A lysine flanked by glutamates stands out on the helical site of this target, a MerR family transcriptional regulator from Pseudomonadota. The binder is an antibody Fv, numbered sequentially along each chain. All structures and binding effects here are computed, not measured.

Target: MLSIQDVIDYCDLERGEIEAIAEHEHIPVTVAAEMSEVLLCTPDGVCRLHTMIIENMQHALDAGHFEHVKDLAETYEHLQRTHPMPSQYQPGA

Starting design: VH: EVTLKESGPALVKPTQTLTLTCTFSGFSLSESGDGLGWIRQPPGKALEWLANIYYDDDKFYNPSLKNRLTISKDTSKNQVVLTMTNMDPVDTATYYCARIMGEIILVWGQGTMVTVSS VL: DIQMTQSPSSLSASVGDRVTITCLASEDLDNYLAWYQQKPGKAPKLLIYASLAMKSGVPSRFSGSGSGTDYTLTISSLQPEDFATYYCQQGEDDPTTFGGGTKVEIK

Modelled complex:
């Protein structure tokens, strides 16, 4: 079986992005990596990915975990660059 | 729920020493990263940081006011005390107690107005 | 000390306007930056930290951006309850310092 790091290296997302999914969903990192592949297939899936990291930042900020907020913010800026929020996509328009 | 309540005199004469007490609840100042600070705001003016005290009794002061400020805590009473010596009319302000993590303010108290006048 | 220059110092706007407030630091903050909202007669409250992370209960019309020395708070469609003074604070270096504030007033 591949190691956790081998699975992460195979994904289209960076380790921080995969770990953010795992944090949000309370699932193992290897399951989060598989989930990311499905999410990246559609604009709605990409939108959900953005929402997960935004929600993680909000929870960390409410708790005063400011260093974790910084880590998540850096991760989110990377996701914004590599998989932009589909703001041009408007269902029913 | 975190609450912070400032108490102290509303009026102080020039040269006197101001003592302010912050009574807090909803967290303990004994966990890593927790701190309490004091910030003031003169009427119609910007915020100015004064001092922080942390769970491990580390203390930090605004360098421009360092020789006038003393901060301390009494964990048995859930209180933090700020003392500021040699008050002057320019020190007239609302004084806020605040819960901090690092240097960032998570929760502000309601503030107490202190007027310094003859 | 890190100098925080906030601009504009005041602005007048109408309900529905897009408002942009900037905070310029004398040194790189590495995103150790917070935004606070203060309504008249009230204590400030934390809105945003690390440039873009929002507190719960903050309306989605608020957003933050920036890095390094340049940071921005944006209100996409100003509402009556948003007329307040906004402050930035750097948490990068001791002593922590605040911007001079931006008062947002009704036009």

## Round 1

What happens on mutating light-chain asparagine 31 to phenylalanine and leucine 52 to valine?

Prediction: Computed binding goes down. Originally, light-chain Asn31 grazes target Lys70 and Glu77, while light-chain Leu52 rests against target Met57, Ala73, Tyr76 and Glu77. The mutant cannot be placed reliably, so contacts offer no explanation. The starting design stays.

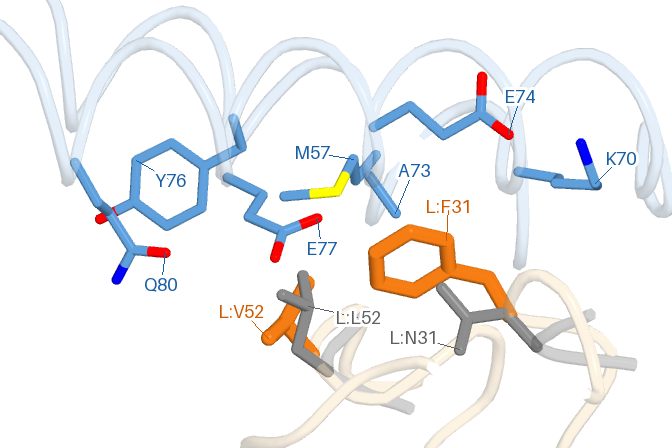
Light-chain asparagine 31 to phenylalanine and leucine 52 to valine, old side chains gray and new orange, with target residues including Ala73 and Glu77 blue. The close-ups each come from a single predicted structure, whose polar contacts are dashed; only those that persist from model to model count as bonds in the text.

## Round 2

What if heavy-chain methionine 101 to glutamine joins those same two mutations?

Prediction: The trio is expected to make a stronger binder than the start. Light-chain Phe31 lies across target Ala73, Glu74 and Glu77, and light-chain Val52 retains target Met57, Ala73 and Tyr76. Only heavy-chain Gln101 separates this from round 1, so it matters in this combination. It meets target Phe66 just as methionine did, leaving the reason unclear. All three mutations are carried forward.

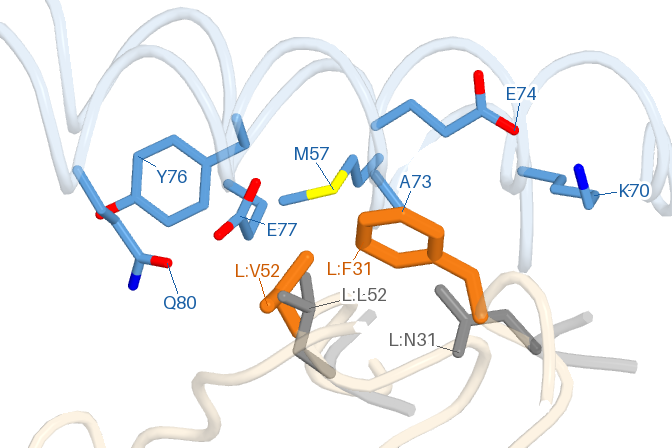
Light-chain asparagine 31 to phenylalanine and leucine 52 to valine, with target Met57, Ala73 and Glu74.

## Round 3

How do heavy-chain leucine 106 to asparagine and light-chain aspartate 30 to serine fare?

Prediction: They are predicted to diminish binding and are dropped. The serine gives up a salt bridge to target Lys70, and the asparagine only skims target Phe66, where leucine packed. These losses may outweigh relief from repulsion by target Glu74.

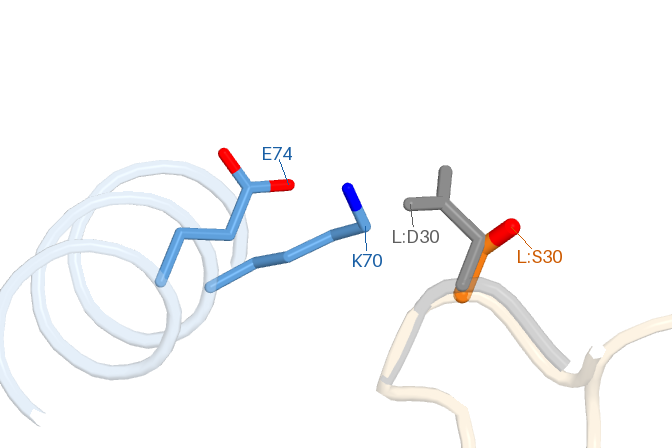
Light-chain aspartate 30 to serine, with target Lys70 and Glu74.

## Round 4

What about heavy-chain tyrosine 54 to aspartate with light-chain methionine 54 to leucine?

Prediction: Computed binding is about unchanged, and neither is kept. The pose shifts, but both positions appear peripheral: the heavy-chain one has no lasting contact either way, and the light-chain one trades a faint touch on target Gln58 for another on Ile54.

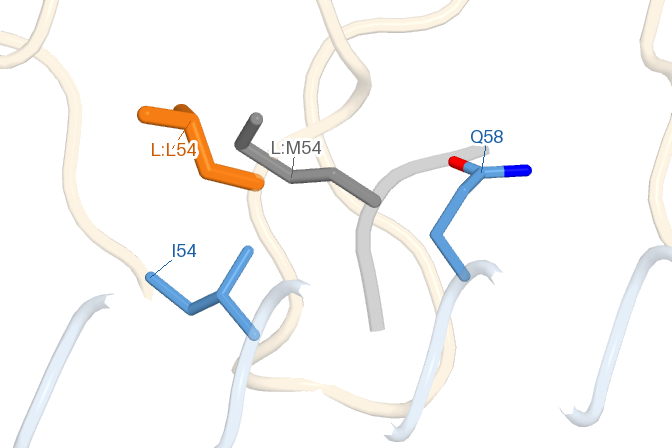
Light-chain methionine 54 to leucine, with target Ile54 and Gln58.

## Round 5

What follows from light-chain tyrosine 32 to tryptophan and tyrosine 49 to histidine?

Prediction: The pair is predicted to destabilize the complex greatly and is discarded. Tryptophan adds target Phe66 and Glu67 to the existing Lys70 contact, while histidine keeps target Leu61, Phe66 and Val69. A hydrogen bond to target Gln80 disappears elsewhere, but the contacts hardly explain so large a fall.

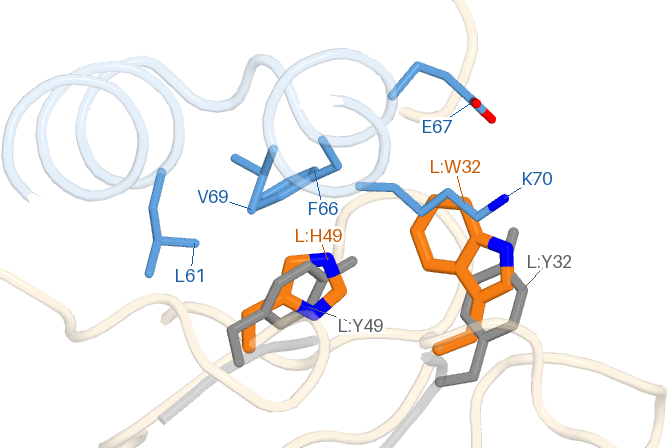
Light-chain tyrosine 32 to tryptophan and tyrosine 49 to histidine, with target Leu61, Phe66 and Lys70.

## Round 6

Where do heavy-chain glutamate 31 to threonine and light-chain tyrosine 32 to aspartate lead?

Prediction: Computed binding goes up, making this the best design so far. Tyrosine merely leaned on target Lys70, whereas aspartate also pairs with its positive charge. The threonine brushes target Asp62, where glutamate had no lasting contact. As the pose shifts, heavy-chain Gln101 gains a hydrogen bond to the backbone of target Leu61. The salt bridge is a plausible cause, though neither mutation is tested alone.

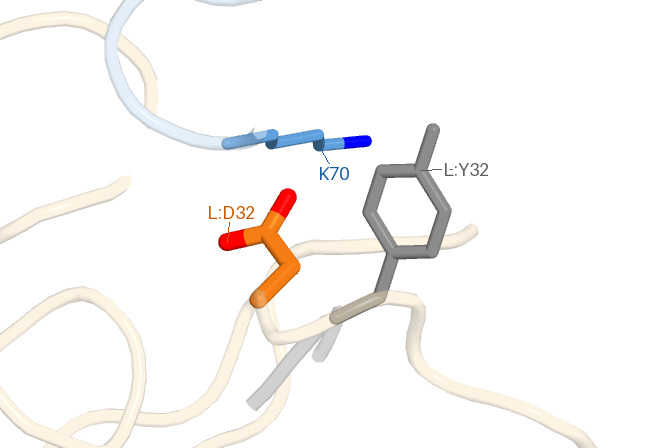
Light-chain tyrosine 32 to aspartate, with target Lys70.

## Round 7

What comes of heavy-chain glutamine 101 to histidine, plus light-chain phenylalanine 31 to asparagine and valine 52 to lysine?

Prediction: This is expected to be a weaker binder, so round 6 stands. Histidine loses glutamine's hydrogen bonds to the target backbone at Leu61 and Asp62. Asparagine replaces the ring's broad packing with a hydrogen bond to target Glu77, and lysine lacks valine's contacts with target Ala73 and Gln80. The pose moves, and any of these could contribute.

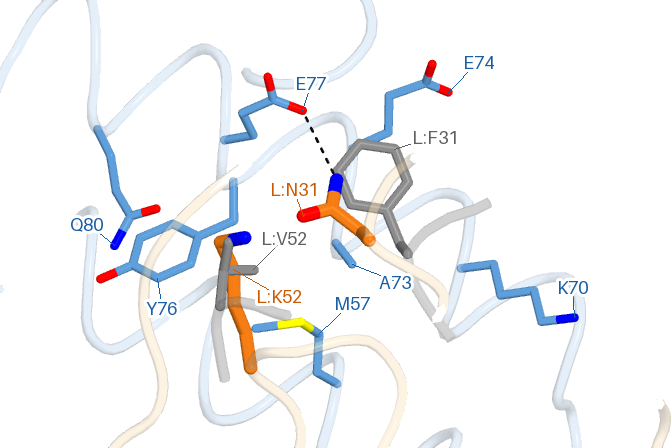
Light-chain phenylalanine 31 to asparagine and valine 52 to lysine, with target Ala73, Glu77 and Gln80.

## Round 8

What is the effect of heavy-chain serine 32 to histidine and light-chain alanine 53 to serine?

Prediction: Computed binding goes down sharply, and both are set aside. Histidine loses faint contacts with target Ala63 and Gly64. Light-chain Ser53 keeps alanine's contact with target Met57 and adds a hydrogen bond to its backbone. However, the pose shifts and heavy-chain Gln101 lets go of target Leu61, possibly a costlier loss.

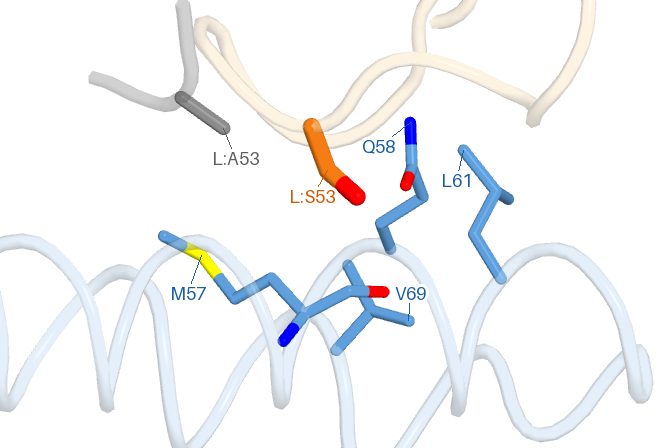
Light-chain alanine 53 to serine, with target Met57 and Leu61.

## Round 9

How does the design respond to heavy-chain glutamine 101 to methionine and glycine 102 to leucine, with light-chain tyrosine 49 to phenylalanine?

Prediction: Together they are predicted to destabilize the complex, and none is retained. Leucine settles against target Phe66, which glycine only grazed. Methionine and phenylalanine still touch target Leu61, but lose their predecessors' hydrogen bonds to the target backbone at Leu61, Asp62 and Gln58. Extra hydrophobic contact seems not to repay that.

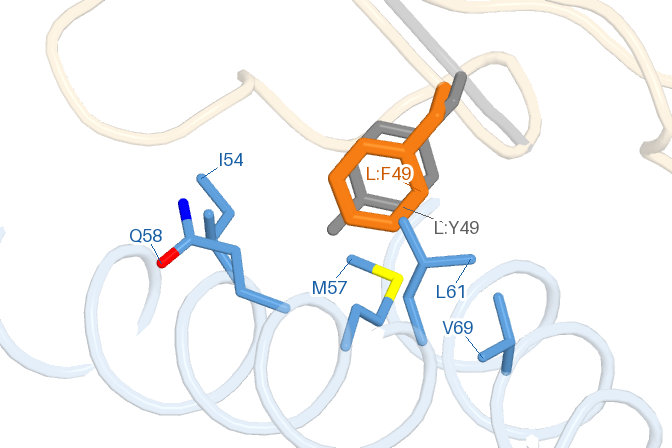
Light-chain tyrosine 49 to phenylalanine, with target Met57, Gln58 and Leu61.

## Round 10

What do light-chain phenylalanine 31 to valine and glutamate 92 to tyrosine do?

Prediction: A much weaker binder is expected, and round 6 remains the base. Valine touches target Lys70 instead of covering Ala73, Glu74 and Glu77, while tyrosine forfeits glutamate's salt bridge to that lysine. Both losses could matter.

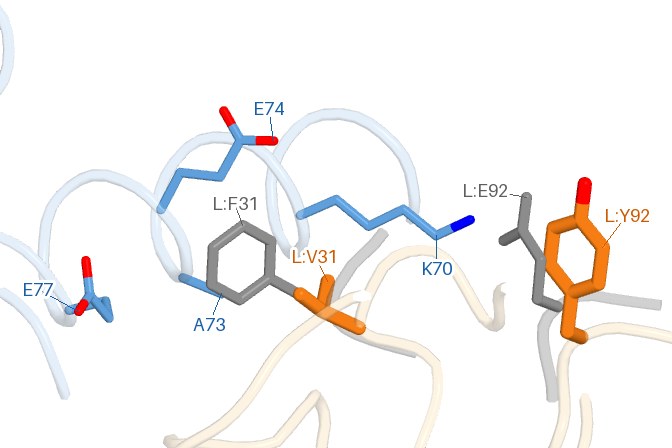
Light-chain phenylalanine 31 to valine and glutamate 92 to tyrosine, with target Lys70 and Glu74.

## Round 11

What if heavy-chain glutamine 101 to asparagine accompanies light-chain aspartate 30 to serine?

Prediction: These mutations are predicted to diminish binding greatly and are dropped. The shorter amide keeps the hydrogen bond to target Leu61, but loses the one to Asp62 and the packing against Leu61 and Phe66, suggesting that reach matters. Serine again removes a salt bridge to target Lys70.

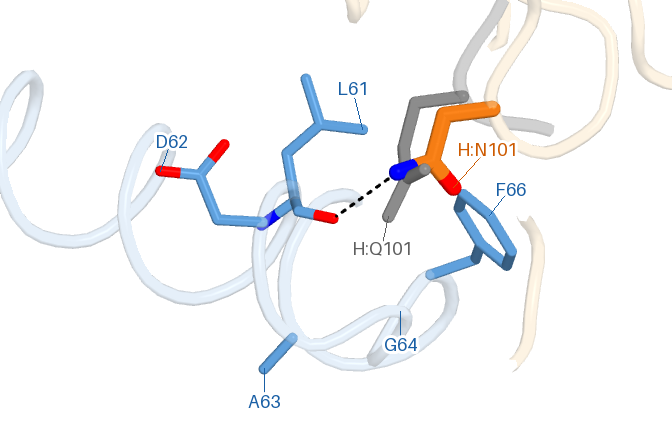
Heavy-chain glutamine 101 to asparagine, with target Leu61, Asp62 and Phe66.

## Round 12

How about heavy-chain leucine 106 to glutamate and light-chain aspartate 30 to tyrosine?

Prediction: Computed binding falls far below that of the best design so far, which stays. Leucine lightly touched target Leu61, and aspartate paired with target Lys70. Losing that charge pair may hurt, but the mutant has no dependable pose to confirm it.

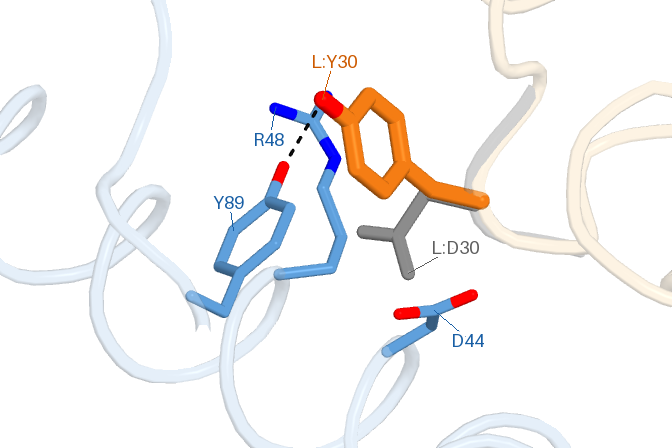
Light-chain aspartate 30 to tyrosine, with the old binder overlaid on the new pose and target Asp44, Arg48 and Tyr89 drawn.

## Round 13

What results from light-chain phenylalanine 31 to methionine and valine 52 to isoleucine?

Prediction: The variant is expected to be a far weaker binder and is not kept. Methionine holds target Ala73 and Glu74 but misses Glu77, and isoleucine loses target Met57 and Gln80. Both side chains remain hydrophobic, so shape probably counts here.

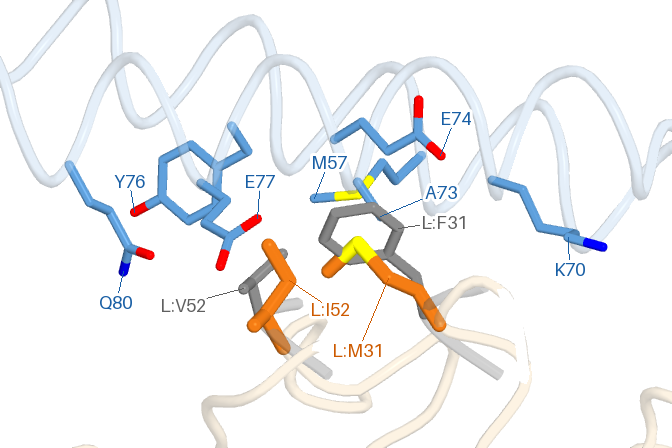
Light-chain phenylalanine 31 to methionine and valine 52 to isoleucine, with target Met57, Glu77 and Gln80.

## Round 14

How do light-chain phenylalanine 31 to serine and glutamate 92 to glutamine compare?

Prediction: Computed binding goes down steeply, so neither is adopted. Serine hydrogen-bonds to target Glu77 but surrenders the ring's packing. Glutamine, similar in size to glutamate but neutral, no longer engages target Lys70, suggesting that this contact depends on charge.

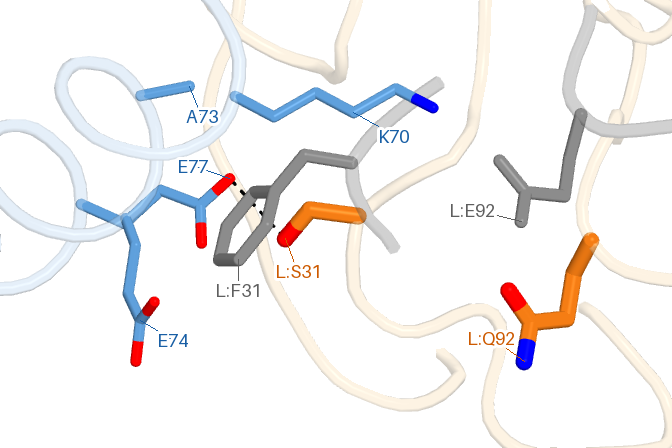
Light-chain phenylalanine 31 to serine and glutamate 92 to glutamine, with target Lys70 and Glu77.

## Round 15

What happens with light-chain tyrosine 49 to histidine and alanine 50 to glutamine?

Prediction: They are predicted to destabilize the complex severely and are discarded. Histidine touches target Leu61 and Val69 but loses Met57 and the hydrogen bond to Gln58. The glutamine, like alanine, makes only glancing contacts. The pose also shifts, parting heavy-chain Gln101 from target Leu61, which may add to the cost.

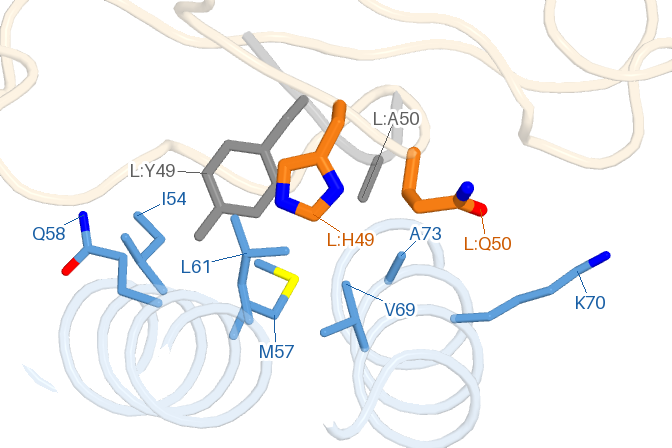
Light-chain tyrosine 49 to histidine and alanine 50 to glutamine, with target Gln58, Leu61 and Val69.

## What does this target want?

The best design overall comes from round 6 and is expected to be a much stronger binder than the start. Its new residues are heavy-chain Thr31 and Gln101 and light-chain Phe31, Asp32 and Val52.

Final design: VH: EVTLKESGPALVKPTQTLTLTCTFSGFSLSTSGDGLGWIRQPPGKALEWLANIYYDDDKFYNPSLKNRLTISKDTSKNQVVLTMTNMDPVDTATYYCARIQGEIILVWGQGTMVTVSS VL: DIQMTQSPSSLSASVGDRVTITCLASEDLDFDLAWYQQKPGKAPKLLIYASVAMKSGVPSRFSGSGSGTDYTLTISSLQPEDFATYYCQQGEDDPTTFGGGTKVEIK

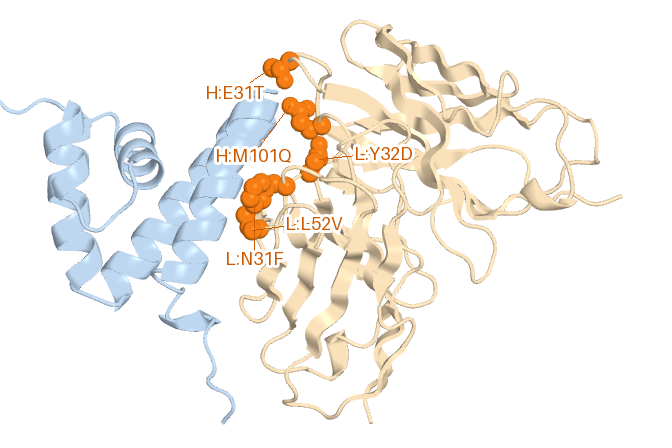
The whole final complex, target pale blue and binder pale orange, with side chains that differ from the start as orange spheres.

The predictions favor surrounding target Lys70 with acidic side chains at light-chain positions 30, 32 and 92. Along the same helix, they favor an aromatic light-chain Phe31 over target Ala73, Glu74 and Glu77, together with a compact light-chain Val52 against target Met57 and Tyr76. Around target Leu61, they prefer residues that both pack and hydrogen-bond to the backbone, namely heavy-chain Gln101 and light-chain Tyr49, with small light-chain Ala53 nearby.

They disfavor neutralizing those acids, replacing either ring, shortening the glutamine or trading backbone hydrogen bonds for hydrophobic bulk. Because the mutations come in groups, these preferences for individual positions remain inferences.